Ranking nanobody variants against Stage V sporulation protein G

How does one small binder satisfy charged side chains, exposed backbone and aromatic rings all at once? That was the problem posed by this site on Stage V sporulation protein G from Bacillota, which spanned helix, strand and loop. All the structures and binding effects we will discuss came from prediction, with no laboratory measurement behind them.

The target sequence: MKQAPDPTLTSQRETLPMQVDVKIHSLHASGPVLADASVNLNGCFAIRGVKVVEGSNGPFVSMPSYKGRDGYKDICFPCTKEFHQQFHQAVLDAYQQTLAQIPQRQQEGQSQDAPPAPEMKM

The starting nanobody: QVQLQESGGGLVQAGGSLRLSCTTSGFYDEIYRLSWFRQAPGEEREFVGRIEVFFDSTRYADSVKGRFTISRDNAKNTFYLQMNSLKTEDTAVYYCAAEGYYDPDDYWGQGTQVTVSS

The two are predicted to dock like this:
């Protein structure tokens, strides 16, 4: 069941999806953070500090956050169901595409010799 | 009227187990993130664990990893916190907090007391 906070948010679907462009800046062989990314929306708004993180059910997308009184809070986030799915899928697709471009000898399952994973704050 | 309701708290001996519930009314299908927090008297509220609903992915504070598990039951519009191997340090009021689509604000329950005796 749905909470209806603002009628304009539930109006007819005349809004086009935003263009989501993802750049993967780095990949990590192990640890909770798998990749660092940035996202550009419609060529005119940049989001730094997006991460791909290993979760209990596979990789997921972590938004830039700050430490508030009640733990970490996202600084920005997709706030509609449709855009949430688009944004997160775009980041995961870019991550997987970047992995697929790595030469064979750098395949998944790289050893524990990988550099220590960045600390993930919660 | 949108509400979160925690239940399942009580008194339990150290080493025991307890399952908390967070029942939602009116917006279960719009929740994309559900978090558990706890607060002991005179202490700041502390993050316990979180489920990213779309990804079905969980993560936990280091103090509870391996002992606490978050799950859910869609048929009952309910999230759970299974607490095992309880310690006296786990004594607190436990809160659930939900983040949903279309609303930038969090929703909080009233809390349920968990008391772990030695």
């Amino acid at each position: 069941m749905k909470q209806a906070p603002d009628p304009t948010l539930t109006s007819q679907r005349e809004t086009l999806p935003m263009q989501v462009d993802v750049k993967i800046h780095s990949l990590h062989a192990s640890g909770p953070v798998l990749a660092d990314a940035s996202v550009n929306l419609n060529g005119c708004f940049a989001i730094r500090g997006v991460k791909v993180v290993e979760g209990s059910n596979g990789p997921f997308v972590s938004m830039p956050s700050y430490k508030g009184r009640d733990g970490y809070k996202d600084i920005c986030f997709p706030c509609t169901k449709e855009f949430h799915q688009q944004f997160h899928q775009a980041v995961l697709d870019a991550y997987q595409q970047t992995l697929a471009q790595i030469p064979q000898r750098q395949q998944e399952g790289q050893s524990q010799d990988a550099p220590p994973a960045p600390e993930m704050k919660m | 009227q949108v509400q979160l309701q925690e239940s399942g708290g009580g008194l339990v001996q150290a080493g025991g187990s307890l399952r908390l519930s967070c029942t939602t009314s009116g917006f279960y299908d719009e929740i994309y993130r559900l978090s558990w927090f706890r607060q002991a008297p005179g202490e700041e509220r502390e993050f316990v664990g979180r489920i990213e609903v779309f990804f079905d992915s969980t993560r936990y504070a280091d103090s509870v990893k391996g002992r606490f598990t978050i799950s859910r039951d869609n048929a009952k519009n309910t999230f759970y916190l299974q607490m095992n191997s309880l310690k006296t340090e786990d004594t607190a009021v436990y809160y659930c907090a939900a983040e949903g689509y279309y609303d930038p604000d969090d929703y909080w329950g009233q809390g349920t007391q968990v008391t772990v005796s030695s």

Numbering ran sequentially along each chain, without an antibody scheme. At the start, the binder's CDR2 lay against the target's S56, N57, F60 and helix, its CDR3 reached K73 and the stretch from C79 to H84, and its framework met D70. Each round put a mutation into the best design so far, the incumbent.

1. We begin in CDR3 with Y102E. The tyrosine rested against target T80 and shared a backbone hydrogen bond with C79. The model said the mutation left the interface about as strong, so the starting design stayed. Glutamate gave up the T80 contact but kept the backbone bond, which presumably mattered more.

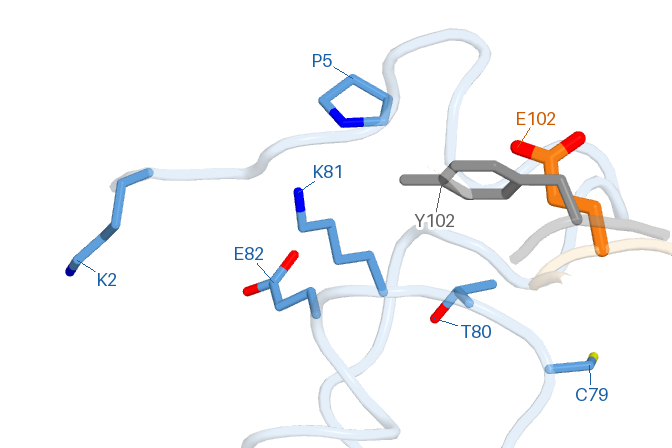
Y102E near target C79, T80 and K81, with the old side chain gray, the new one orange and target residues blue. These views use one predicted model apiece and draw its polar contacts as dashes; the text goes by what most predictions agree on, which may be fewer bonds.

2. Y102G removed that same side chain from beside target T80 altogether. The variant's affinity was estimated to be close to the incumbent's, and it was not adopted. Glycine still bonded to target C79, again suggesting that this position worked mainly through its backbone.

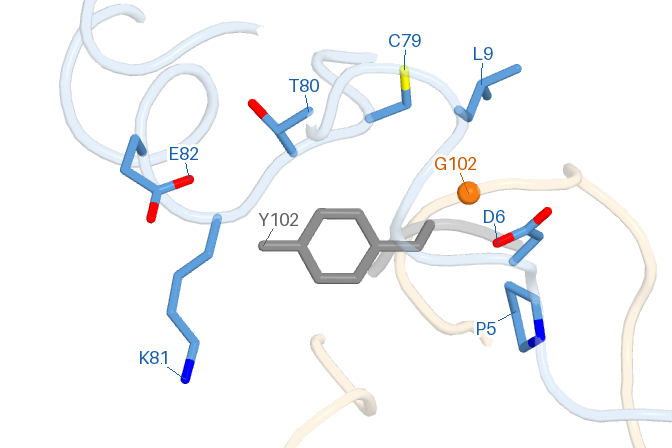
Y102G near target C79, T80 and K81.

3. In CDR2, F55Y added a hydroxyl to a residue that touched target F60 and H88 and bonded through its backbone to N57. Predicted recognition improved, and this variant became the incumbent. Tyrosine kept those contacts and added packing and a hydrogen bond with target H84, while binder E99 gained a salt bridge to K73. A ring with a polar tip probably suited this histidine-lined surface.

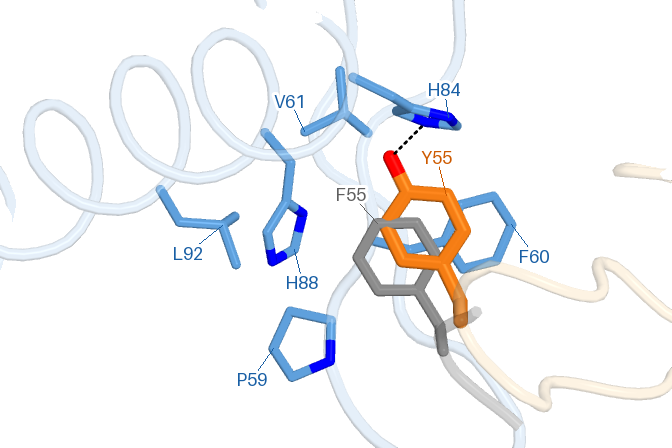
F55Y among target F60, H84, H88 and L92.

4. Y101W enlarged a CDR3 ring that lay along target C79, T80, K81 and H84 and hydrogen-bonded to that histidine. The model said it weakened the interface. Tryptophan touched the same residues, but the pose shifted, and both the hydrogen bond and binder E99's salt bridge disappeared. The extra bulk apparently fitted only by moving the binder.

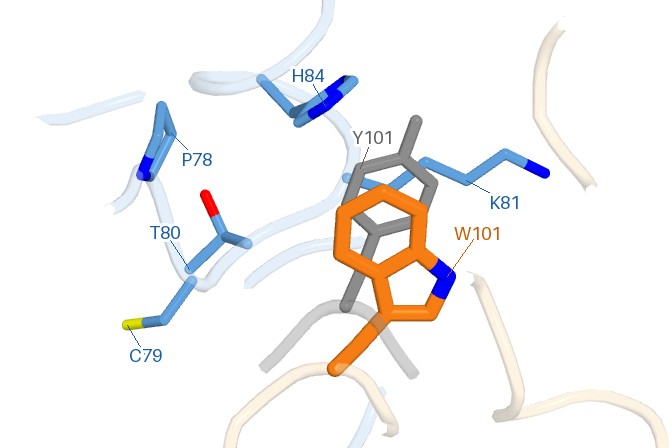
Y101W beside target C79, T80, K81 and H84.

5. Y101H offered the same target stretch, C79 to H84, a smaller, more polar ring. Affinity was estimated to be far lower than the incumbent's. No reliable pose emerged, so we can only infer that histidine covered this surface less well than tyrosine.

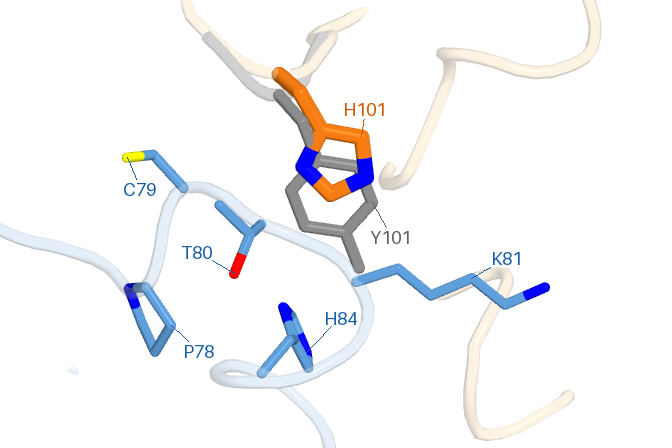
Y101H beside target C79, T80, K81 and H84.

6. D106P replaced a CDR3 aspartate that formed a salt bridge with target K73. Predicted recognition was poorer than in the incumbent. Proline found no lasting partner, the pose moved, and several contacts elsewhere vanished, although binder E30 paired with target K81. Either the missing charge or proline's constraint on the backbone could have been responsible.

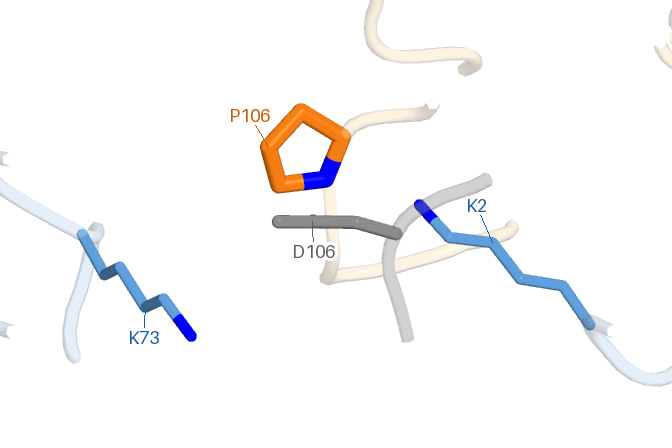
D106P near target K2 and K73.

7. D106E lengthened the acidic side chain that paired with target K73. The model said the interface held about level, and the incumbent stayed. Glutamate preserved the salt bridge, though binder E99 lost its own to K73 and binder Y32 left target F77. Either acid seemed adequate at position 106.

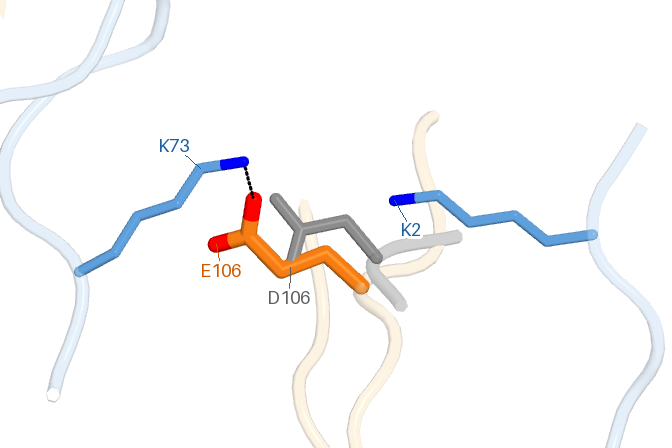
D106E near target K2 and K73.

8. E99G stripped the side chain from the other CDR3 acid paired with target K73. Estimated affinity fell far below the incumbent's, and the binder could not be placed with confidence. Notice that this salt bridge had just been lost at no apparent cost. Charge alone was therefore an unlikely explanation, and glycine may have loosened the loop.

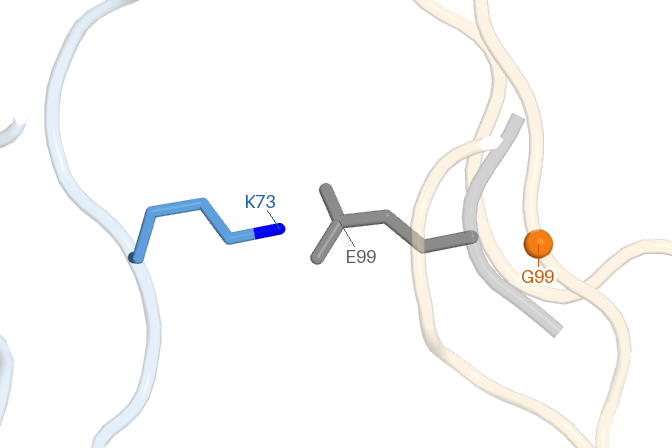
E99G near target K73, with the variant laid onto the earlier design's pose.

9. Y101D put a short acid in place of the ring lying along target C79, T80, K81 and H84. Predicted recognition was much poorer, with no dependable pose. Aspartate probably sacrificed broad packing while bringing a charge that was costly to bury.

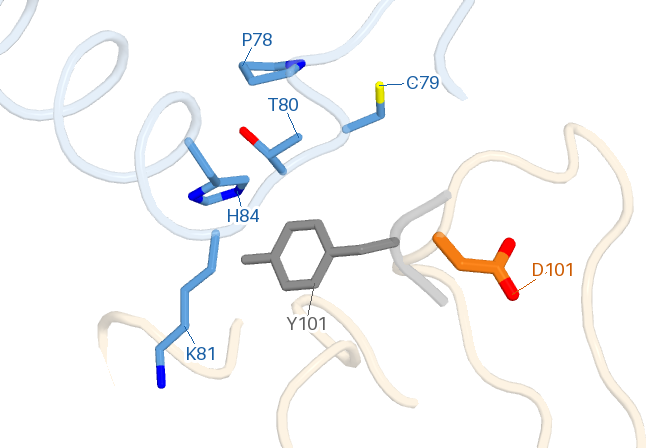
Y101D beside target C79, T80, K81 and H84.

10. R50Y changed a CDR2 arginine that only grazed target D70 and Y72. The model said it greatly weakened the interface, and offered no trustworthy arrangement. Such faint contacts did not explain the loss. Perhaps arginine supported neighboring loops or complemented the target's nearby acids.

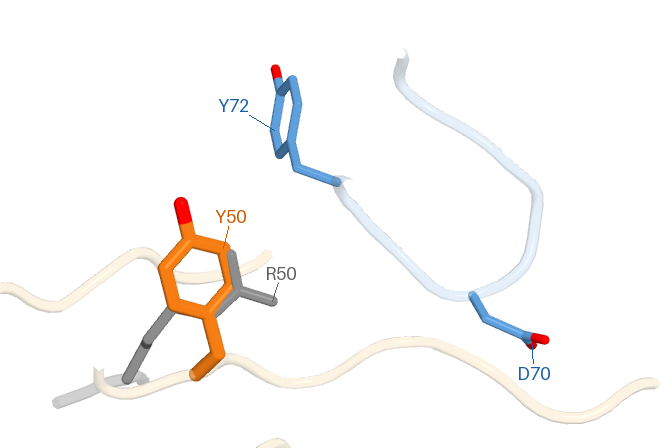
R50Y near target D70 and Y72.

11. Y101Q substituted a neutral amide for the tyrosine that covered target C79, T80 and K81 and bonded to H84. Affinity was estimated to be far lower than the incumbent's, and the pose was uncertain. Glutamine can form hydrogen bonds too, so the missing ingredient was probably the ring's shape and area.

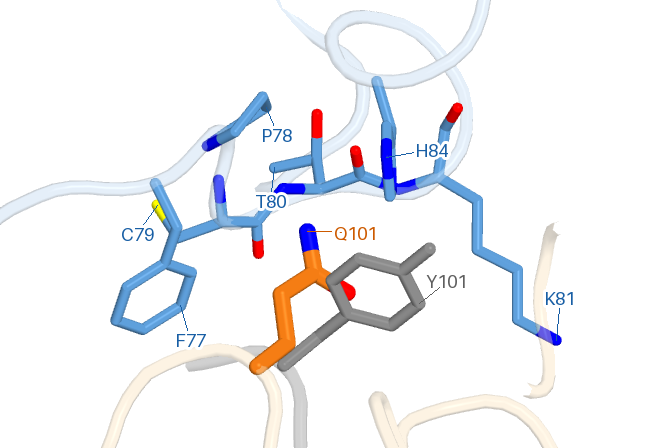
Y101Q beside target C79, T80, K81 and H84, with the variant laid onto the earlier design's pose.

12. In CDR2, F54N exchanged a ring touching target H84, Q85 and H88 for a small amide. Predicted recognition improved, making F54N+F55Y the incumbent. Asparagine hydrogen-bonded to target H84, while binder Y32, E52 and Y55 gained packing against H84, F60 and L92, respectively. Some contacts went, including binder E99's salt bridge. The smaller residue plausibly let its neighbors settle against the target.

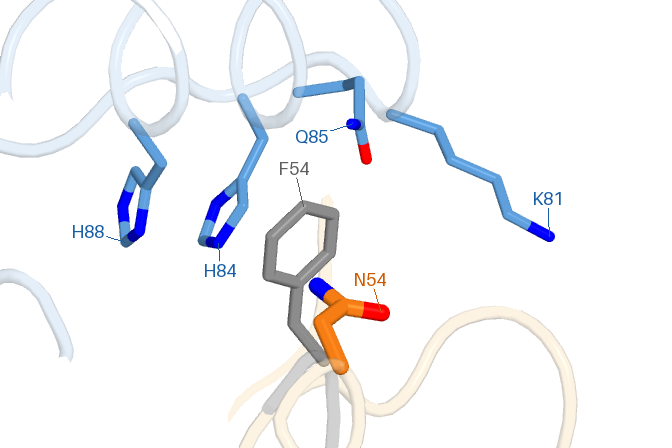
F54N beside target K81, H84, Q85 and H88.

13. T58H altered a CDR2 threonine that bonded to target S56 through both backbone and side chain. The model said the interface remained about as strong, so the incumbent stood. Histidine retained only the backbone bond, and binder S57 picked up target F60. The threonine hydroxyl appeared dispensable.

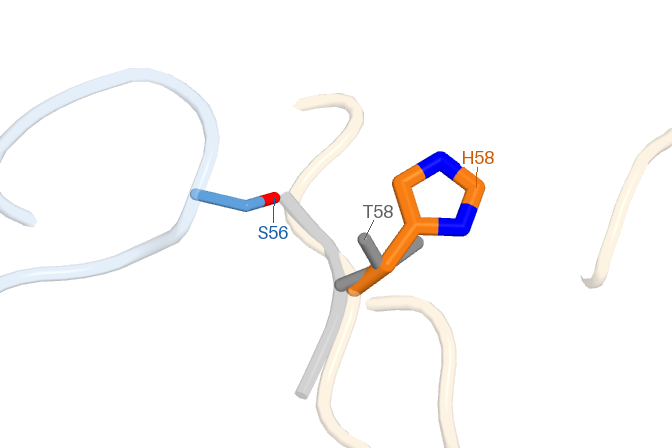
T58H beside target S56.

14. Y101H returned, now alongside N54, with the tyrosine resting against target T80, K81 and H84. Estimated affinity was again far below the incumbent's, with no convincing pose. The incumbent's Y101 no longer hydrogen-bonded to H84, which strengthened the inference that its fit was what counted.

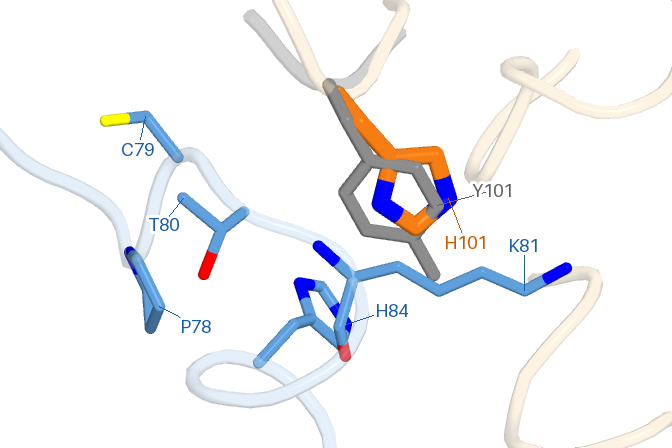
Y101H beside target T80, K81 and H84, with the variant laid onto the earlier design's pose.

15. S57T added a methyl group to a CDR2 serine that hydrogen-bonded to the backbone of target S56. Predicted recognition was far poorer than in the incumbent. There was no reliable complex to inspect, but a branched side chain may have crowded the target loop or turned the hydroxyl away.

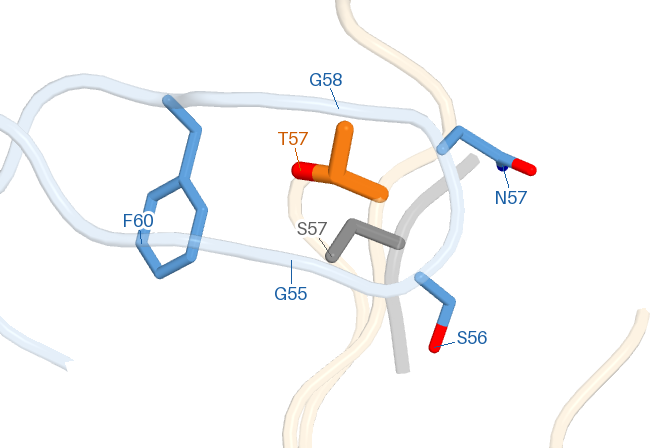
S57T near target G55, S56, N57 and F60.

16. Y55F restored the starting phenylalanine. By now the tyrosine touched target F60, H88 and L92, hydrogen-bonded to H88 and the V61 backbone, and held N57 through its own backbone. The model said the reversal sharply weakened the interface. Phenylalanine kept only the packing against F60 and H88. The hydroxyl seemed to anchor the ring, perhaps more so with binder N54 next door.

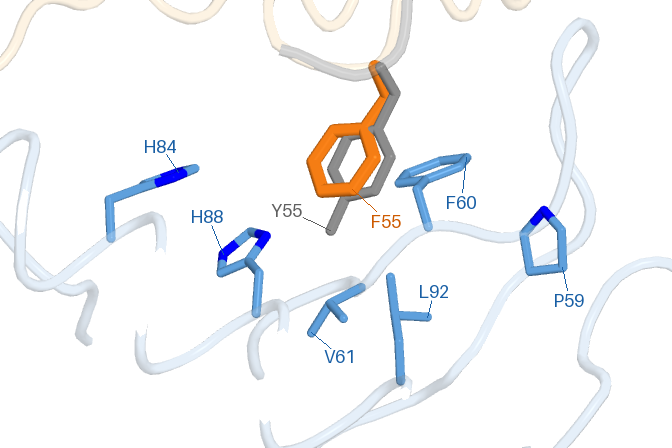
Y55F among target F60, V61, H88 and L92.

17. In CDR1, Y32W enlarged a ring that leaned on target H84. Affinity was estimated to be higher than the incumbent's, and the mutation was kept. Tryptophan reached both F77 and H84 on the target, while binder P104 lost touch with F77. The broader ring probably bridged the target's loop and helix more effectively.

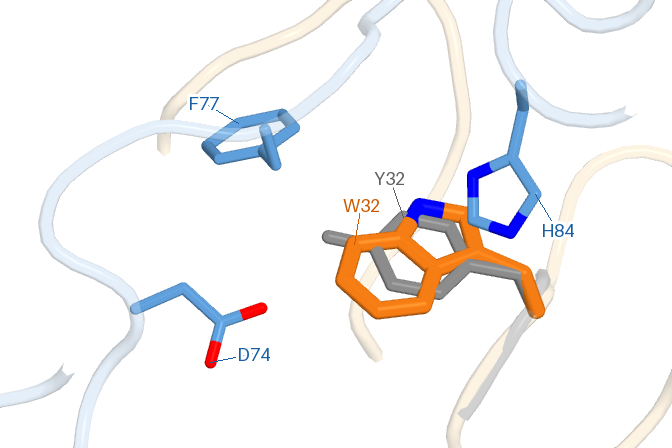
Y32W near target D74, F77 and H84.

The best design overall was Y32W+F54N+F55Y. Its predicted binding ranked far above the start's, although the modelled interface carried only moderate confidence.

Its sequence: QVQLQESGGGLVQAGGSLRLSCTTSGFYDEIWRLSWFRQAPGEEREFVGRIEVNYDSTRYADSVKGRFTISRDNAKNTFYLQMNSLKTEDTAVYYCAAEGYYDPDDYWGQGTQVTVSS

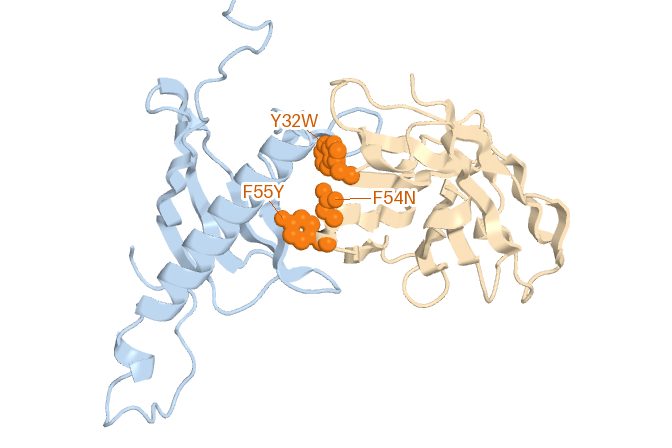
The whole final complex, with the target pale blue, the binder pale orange and the side chains of Y32W+F54N+F55Y as orange spheres.

So what did this target want from a binder? The predictions favored three well-fitted rings: W32 across target F77 and H84, Y101 along T80, K81 and H84, and Y55 against F60, H88 and L92, with hydrogen bonds to H88 and the V61 backbone. At binder position 54 they preferred a small amide to phenylalanine, and at 57 serine to threonine. An acid at 106 suited target K73, while the unvaried binder residues R33 and R45 paired with target D74 and D70, and binder F37 and W108 also rested against D70.

Binder positions 58 and 102, which bonded through their backbones, tolerated the substitutions tried. The predictions argued against replacing Y101, dropping the hydroxyl from Y55 or branching position 57, and against tyrosine at 50, glycine at 99 and proline at 106.